Nanobody design against the copper-sensing repressor CsoR

The nanobody covers a mostly helical surface of the copper-sensing transcriptional repressor CsoR, where arginines and polar side chains lie alongside a histidine and a methionine. All structures and effects described here are computational predictions, not measurements.

Target sequence: MTEHEHLHAHDHPHGHTHTHQSHEAIIKRLKRADGHLRSIITMIEEGRECVDIAQQLHAVEKAVCQAKRTLIQDHIDHCLEDTVAALSNGDRSSLEEFKQITKYL

Starting nanobody, numbered sequentially rather than by an antibody scheme: EVQLVESGGGLVQPGGSLRLSCAASGRTIRTYIMGWFRQAPGQEREFVALIYAYTDNTDYSDSAKGRFTISRDNAKNTVYLQMNSLKPEDTGVYFCAADEDNAFDFAYWGQGTQVTVSS

The two are predicted to dock like this:
């Protein structure tokens, strides 16, 4: 029973359940962006006007950015939960991991 | 601003077919991503099908793929959902939606049309 690697059986499940639901939303948004991008390629092949193509590209860019932000926010939440749990043990590894992900903001 | 009105719902036996229509007014739907969603009692609204702006490219949910077809008639400013091989689990209120902007935040919704699949 490896949890995500997974948590061992009977570990605290809260972070996993939350992360799993957010991953579904992230995946759905990315799948829609993928289909949208393929449709934009079709627009280019059909010779649609550049302003229309640009507008649609802008929409895809925003969708990917929103997926990225959700992913980062979920990881930040996870790191904060781990940090709270680890503070009684003097463990600061979650804090360093938190610093690493911020470079993608 | 666009207004959307669905029609074509009804009672049908399992294995039957229905064609839903979504008449749009206010703006041409050619420039919108248009979609169909459905909601069963006590459930959250779920994605069924969409058709992309300017093109006839489409995407479907796993439950709709192979049975449902979304299409668009720009001259009539109307989107259709052809539903074949209907099952009782397809029962619900079907909504037409338009995504004018980005990120698939559908801003415009119809009032819905009831589809009931039962013997």

At the start, the binder's CDR2 lies across the target from G35 to Q56, while CDR3 reaches target R29, R32, H36 and A59. Each design is built on and compared with the best so far, called the reference. All swaps are in the binder.

The first design is Y54F+D101T. In CDR2, Y54 rests against target M43, D52 and Q56 and hydrogen bonds to D52 and, through its backbone, to R48. In CDR3, D101 grazes target A59. The pair is predicted to be neutral, and the reference stays. F54 keeps everything but the D52 hydrogen bond, T101 makes a backbone hydrogen bond to target K62, and binder I33 leaves target H36. The hydroxyl may be dispensable, or gains and losses may cancel.

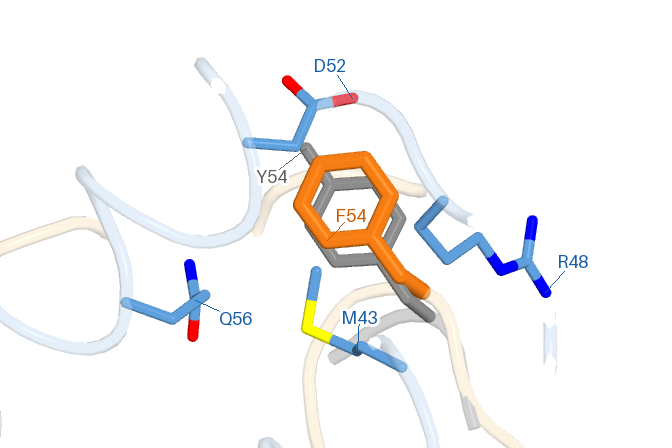
Y54F beside target M43, R48, D52 and Q56, with the old side chain gray, the new one orange and target residues blue. The close-ups each come from a single predicted structure, whose polar contacts are dashed; the description keeps to bonds found in a majority of the models.

E100Q changes a CDR3 glutamate that has no consistent contact with the target. The swap is expected to help, and this design becomes the reference. Q100 only brushes target A59, but binder F47 and L50 now meet target R32, and D101 settles against A59. The benefit seems indirect: removing the charge may let the loop and its neighbors sit closer.

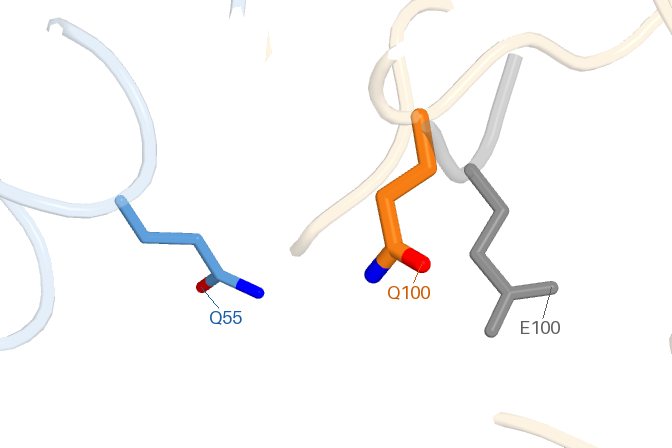
E100Q shown with target Q55.

Y54F+A103P revisits the tyrosine that lies against target M43, D52 and Q56. It also replaces a CDR3 alanine that touches target A63 and Q66 and hydrogen bonds to R29 through its backbone. Predicted affinity is higher, so both swaps are carried forward. F54 retains M43, D52 and the backbone bond to R48, while P103 lies against R32 and H36 with a backbone hydrogen bond to R32. Binder D59 gains a salt bridge to R32, T55 reaches M43 and Q100 gains a backbone bond to Q56, although D101 loses K62. Proline may hold the loop in a suitable shape, but neither swap is tested alone.

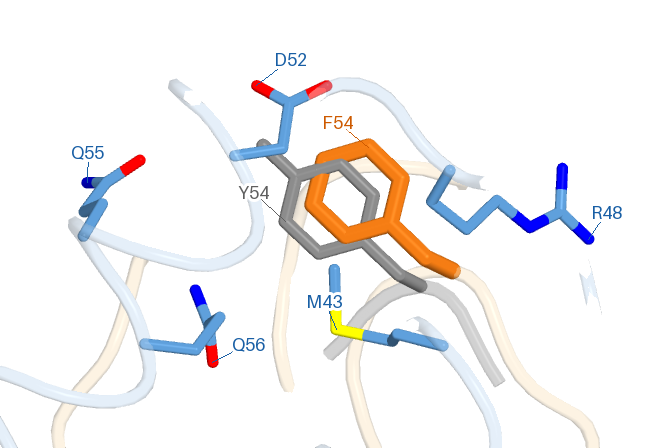
Y54F among target M43, R48, D52, Q55 and Q56.

T55I+N57T alters two polar CDR2 residues. T55 hydrogen bonds to target S39 and touches T42 and M43, while N57 touches S39 and hydrogen bonds to T42. The combination is predicted to be severely damaging. No reliable binding geometry emerges, so there are no new contacts to read. Isoleucine lacks a hydroxyl and threonine has less reach than asparagine, so either could undo the pairing with the target's hydroxyls.

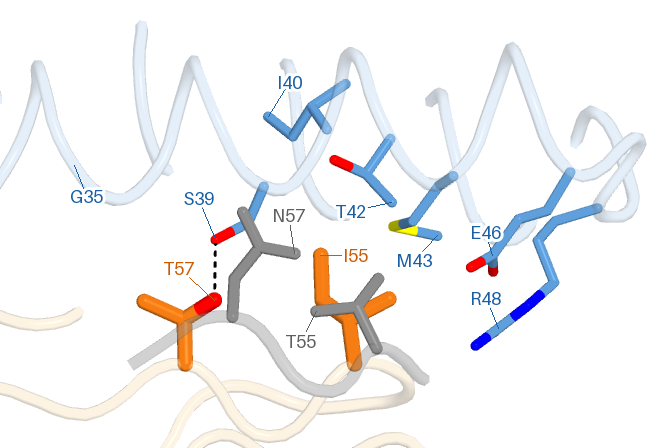
T55I+N57T near target S39, T42, M43 and E46.

D59N replaces the CDR2 aspartate that forms a salt bridge with target R32. The result is a much poorer predicted binder. N59 still touches R32 and hydrogen bonds to the backbone of target K31, but binder T55, N57 and F104 lose contacts with M43, T42 and K28, respectively. Since the amide is nearly the same size as the acid, the missing charge is the likely cause.

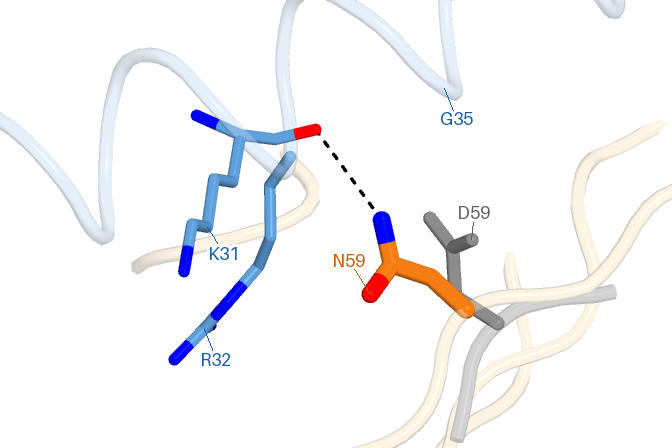
D59N with target K31, R32 and G35.

F104L concerns the CDR3 ring that lies against target K28, R29 and R32. Predicted affinity falls sharply. Leucine reaches the same residues, yet the D59 salt bridge, the T55 contact with M43 and a hydrogen bond from binder Y52 to the H36 backbone all disappear. New contacts from I33 and F54 do not compensate. A flat aromatic face probably suits these long, basic side chains better than a branched aliphatic one.

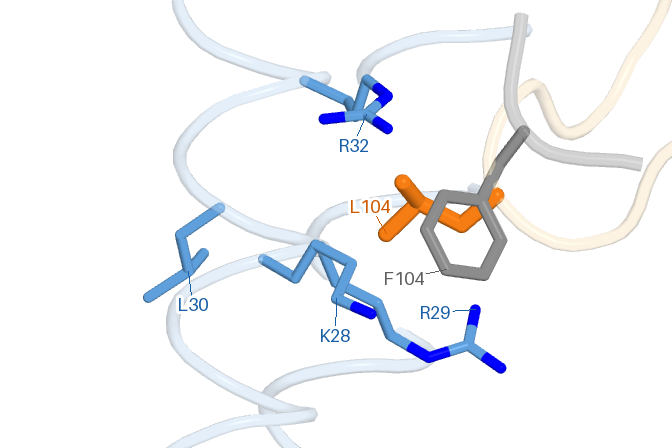
F104L next to target K28, R29, L30 and R32.

In R30S+D101T, the CDR1 arginine sits near target R48, a like charge, and the CDR3 aspartate touches Q55 and A59 and hydrogen bonds to Q55. This pair is predicted to be advantageous and becomes the reference. S30 makes no lasting contact, T101 keeps Q55 and A59 without the hydrogen bond, and F54 regains Q56. Relief of repulsion from R48 is a plausible reason, though the share due to T101 cannot be separated.

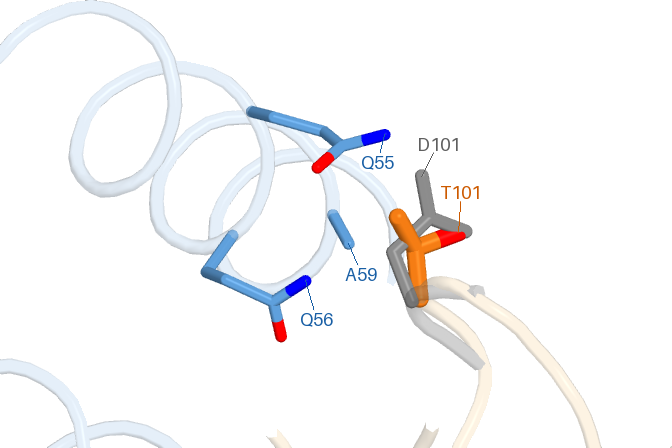
D101T with target Q55, Q56 and A59.

L50F+F104P changes the CDR2 leucine that touches target R32, along with the ring against K28, R29 and R32. It is expected to hurt badly. F50 still meets R32, but P104 reaches only R29, and the D59 salt bridge and the Y52 bond to H36 are lost. Proline probably covers too little of the basic patch, and the larger F50 may add crowding.

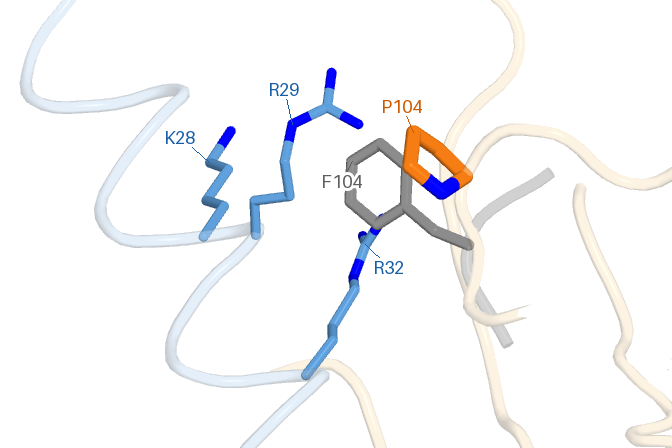
F104P beside target K28, R29 and R32.

N102E+D105E falls within CDR3, where N102 has no stable target contact and D105 forms a salt bridge with target R29. Predicted affinity is far lower. E102 finds a salt bridge with target K62, but E105 lets go of R29, and R32 loses its contacts with binder L50 and D59 and its backbone bond to Y52. The new charge pair may draw the loop away from a more valuable arrangement, or glutamate may simply fit poorly at 105.

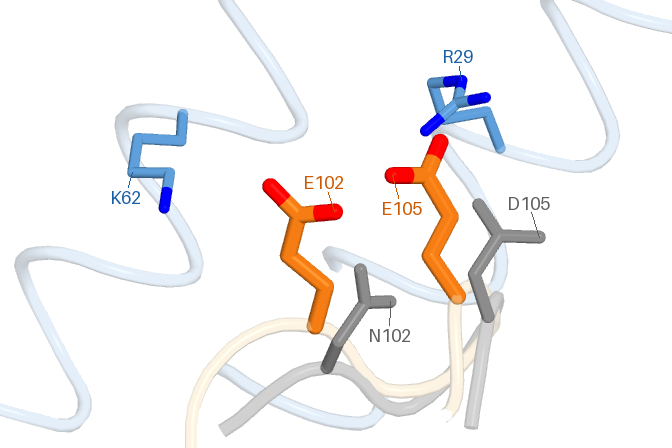
N102E+D105E with target R29 and K62.

N57T+F104K replaces the asparagine that hydrogen bonds to target T42 and the phenylalanine that covers K28, R29 and R32. The design is predicted to be strongly deleterious. T57 touches R38 and S39 but makes no bond to T42, and K104 brings a positive charge up against R29. Binder D105 loses its salt bridge to R29, while D59 gains one to R38. Repulsion and loss of the ring are likely contributors, and the missing T42 bond may be another.

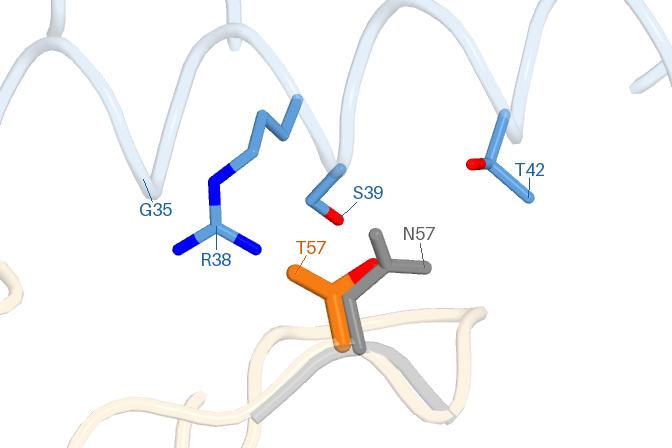
N57T near target G35, R38, S39 and T42.

P103Y+D105R exchanges the proline against target R32 and H36 and the aspartate paired with R29. This makes a far poorer predicted binder, with no dependable placement on the target. Arginine would face R29 with a like charge, and tyrosine would add bulk while freeing the backbone, but these explanations rest on chemistry alone.

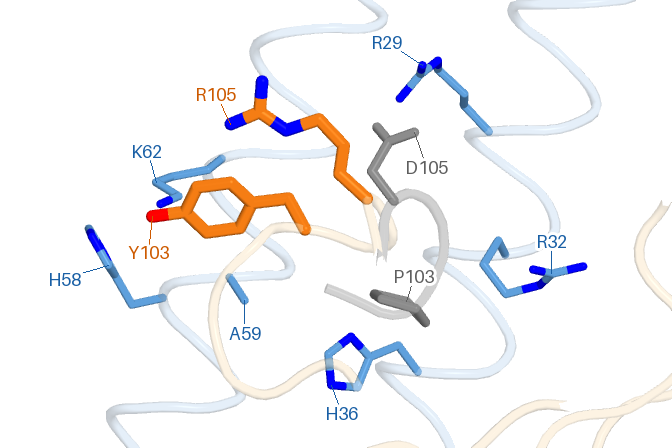
P103Y+D105R overlaid on the reference pose, near target R29, R32, H36, A59 and K62.

T55K+D59N swaps the threonine hydrogen bonded to target S39 and the aspartate bridging to R32. The pair is expected to hurt greatly, and the modelled complex is too uncertain to interpret. D59N was already very damaging in the earlier prediction, so little can be concluded about lysine at 55.

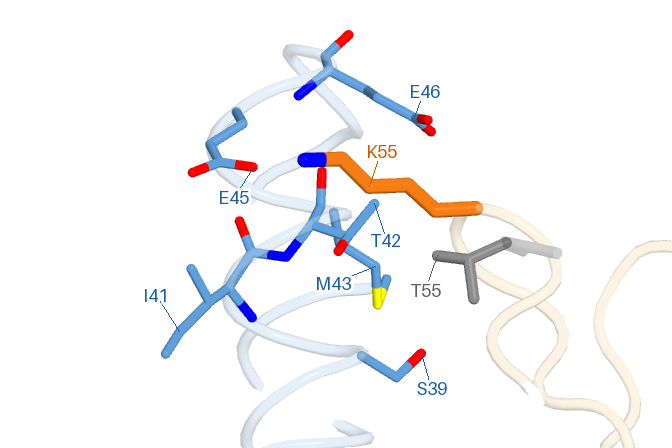
T55K overlaid on the reference pose, near target S39, T42, M43, E45 and E46.

D59E lengthens the side chain that pairs with target R32. It is predicted to be tolerated, with essentially no change, and the reference keeps D59. E59 preserves the salt bridge. Together with D59N, this suggests that charge matters more here than exact length.

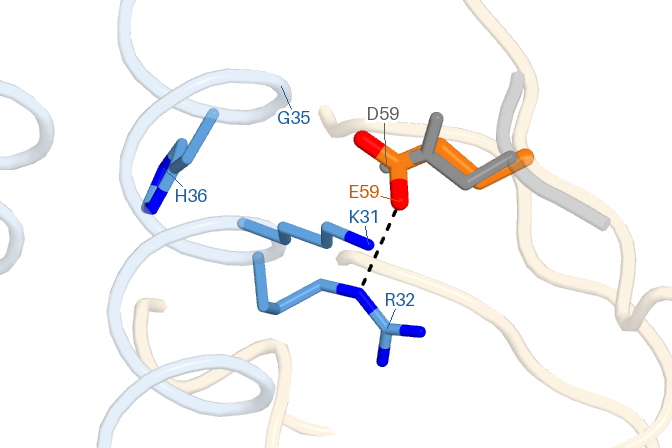
D59E with target K31, R32, G35 and H36.

Y52E+N57W acts on the middle of the CDR2 contact. Y52 lies over target G35, H36 and S39 and hydrogen bonds to the backbone of R32 and H36, while N57 meets S39 and T42. Predicted affinity drops steeply, and no trustworthy pose is found. Glutamate presumably cannot cover the helix surface at G35 as a ring does, and tryptophan may be too large for its site.

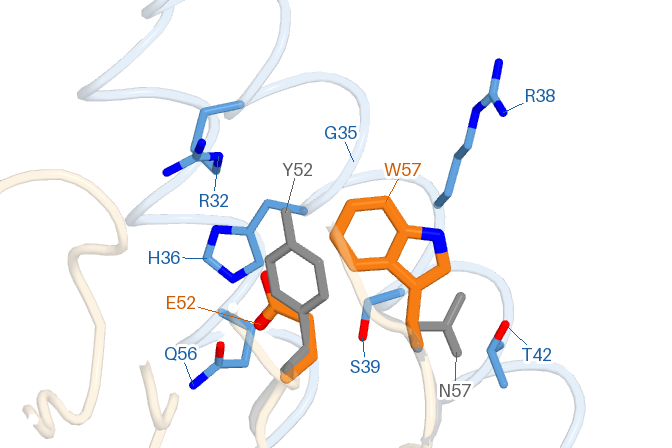
Y52E+N57W overlaid on the reference pose, near target R32, G35, H36, S39 and T42.

L50W enlarges the leucine that touches target R32. The swap is predicted to be highly damaging. W50 still contacts R32, but that arginine loses its salt bridge with binder D59 and both its contact and its hydrogen bond with P103. The indole probably crowds out these partners, which would also fit the result for the design containing L50F.

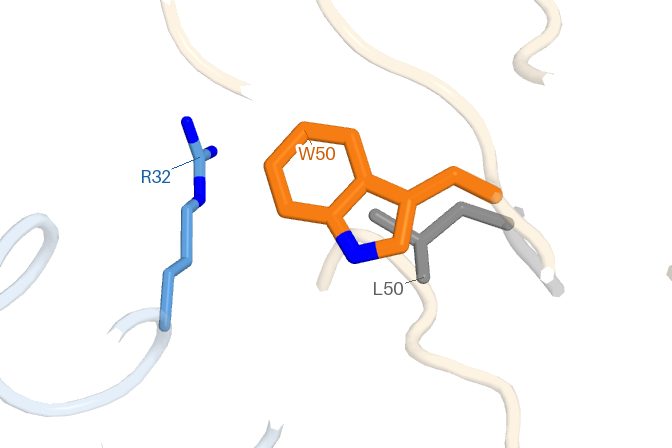
L50W beside target R32.

Y52E+F104H replaces the tyrosine over target G35, H36 and S39 and the phenylalanine against K28, R29 and R32. Predicted affinity is much lower, and the binder's position is left unresolved. Both designs containing Y52E behave this way, which casts suspicion on it, although it is never isolated and the smaller, more polar H104 may also cost something.

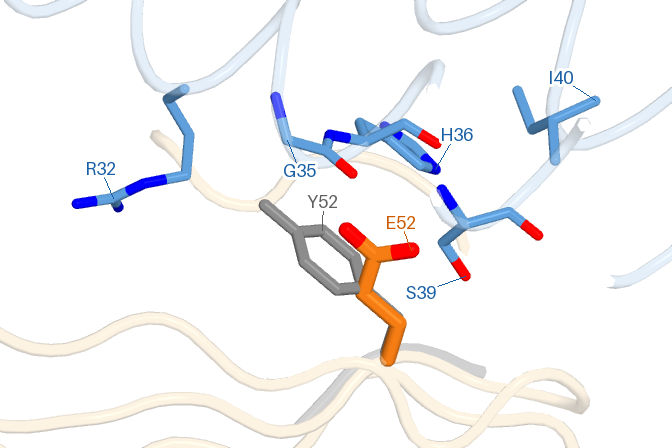
Y52E overlaid on the reference pose, near target R32, G35, H36, S39 and I40.

The best design overall is the one produced by R30S+D101T, which carries R30S+Y54F+E100Q+D101T+A103P relative to the start. It is a far better predicted binder than the starting nanobody, though its modelled interface is only moderately certain.

Final sequence: EVQLVESGGGLVQPGGSLRLSCAASGRTISTYIMGWFRQAPGQEREFVALIYAFTDNTDYSDSAKGRFTISRDNAKNTVYLQMNSLKPEDTGVYFCAADQTNPFDFAYWGQGTQVTVSS

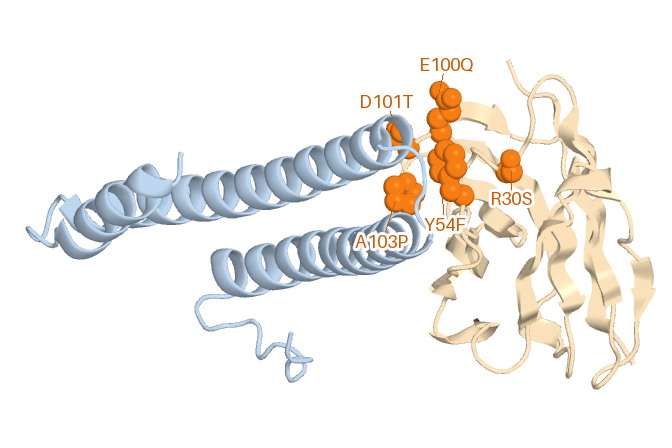
The whole final complex, with the target pale blue, the binder pale orange and side chains that differ from the start as orange spheres.

The predictions favor a binder that surrounds target R32. That means an acid at binder position 59, either aspartate or glutamate, a modest hydrophobic side chain such as leucine at 50 alongside framework F47, and phenylalanine at 104, which also covers K28 and R29. Proline at 103 fits this arrangement, and aspartate at 105 supplies the partner for R29. Further along the helix, the favored designs keep tyrosine at 52 over G35 and H36 and small polar residues at 55 and 57 for S39 and T42, though these preferences come only from paired swaps. Position 54 accepts either tyrosine or phenylalanine against M43. The predictions also favor an uncharged glutamine at 100 and, jointly, serine at 30 and threonine at 101. They argue against positive charge facing R29 or R48, extra bulk at 50, loss of the ring at 52 or 104, and new contacts gained at the expense of those around R32.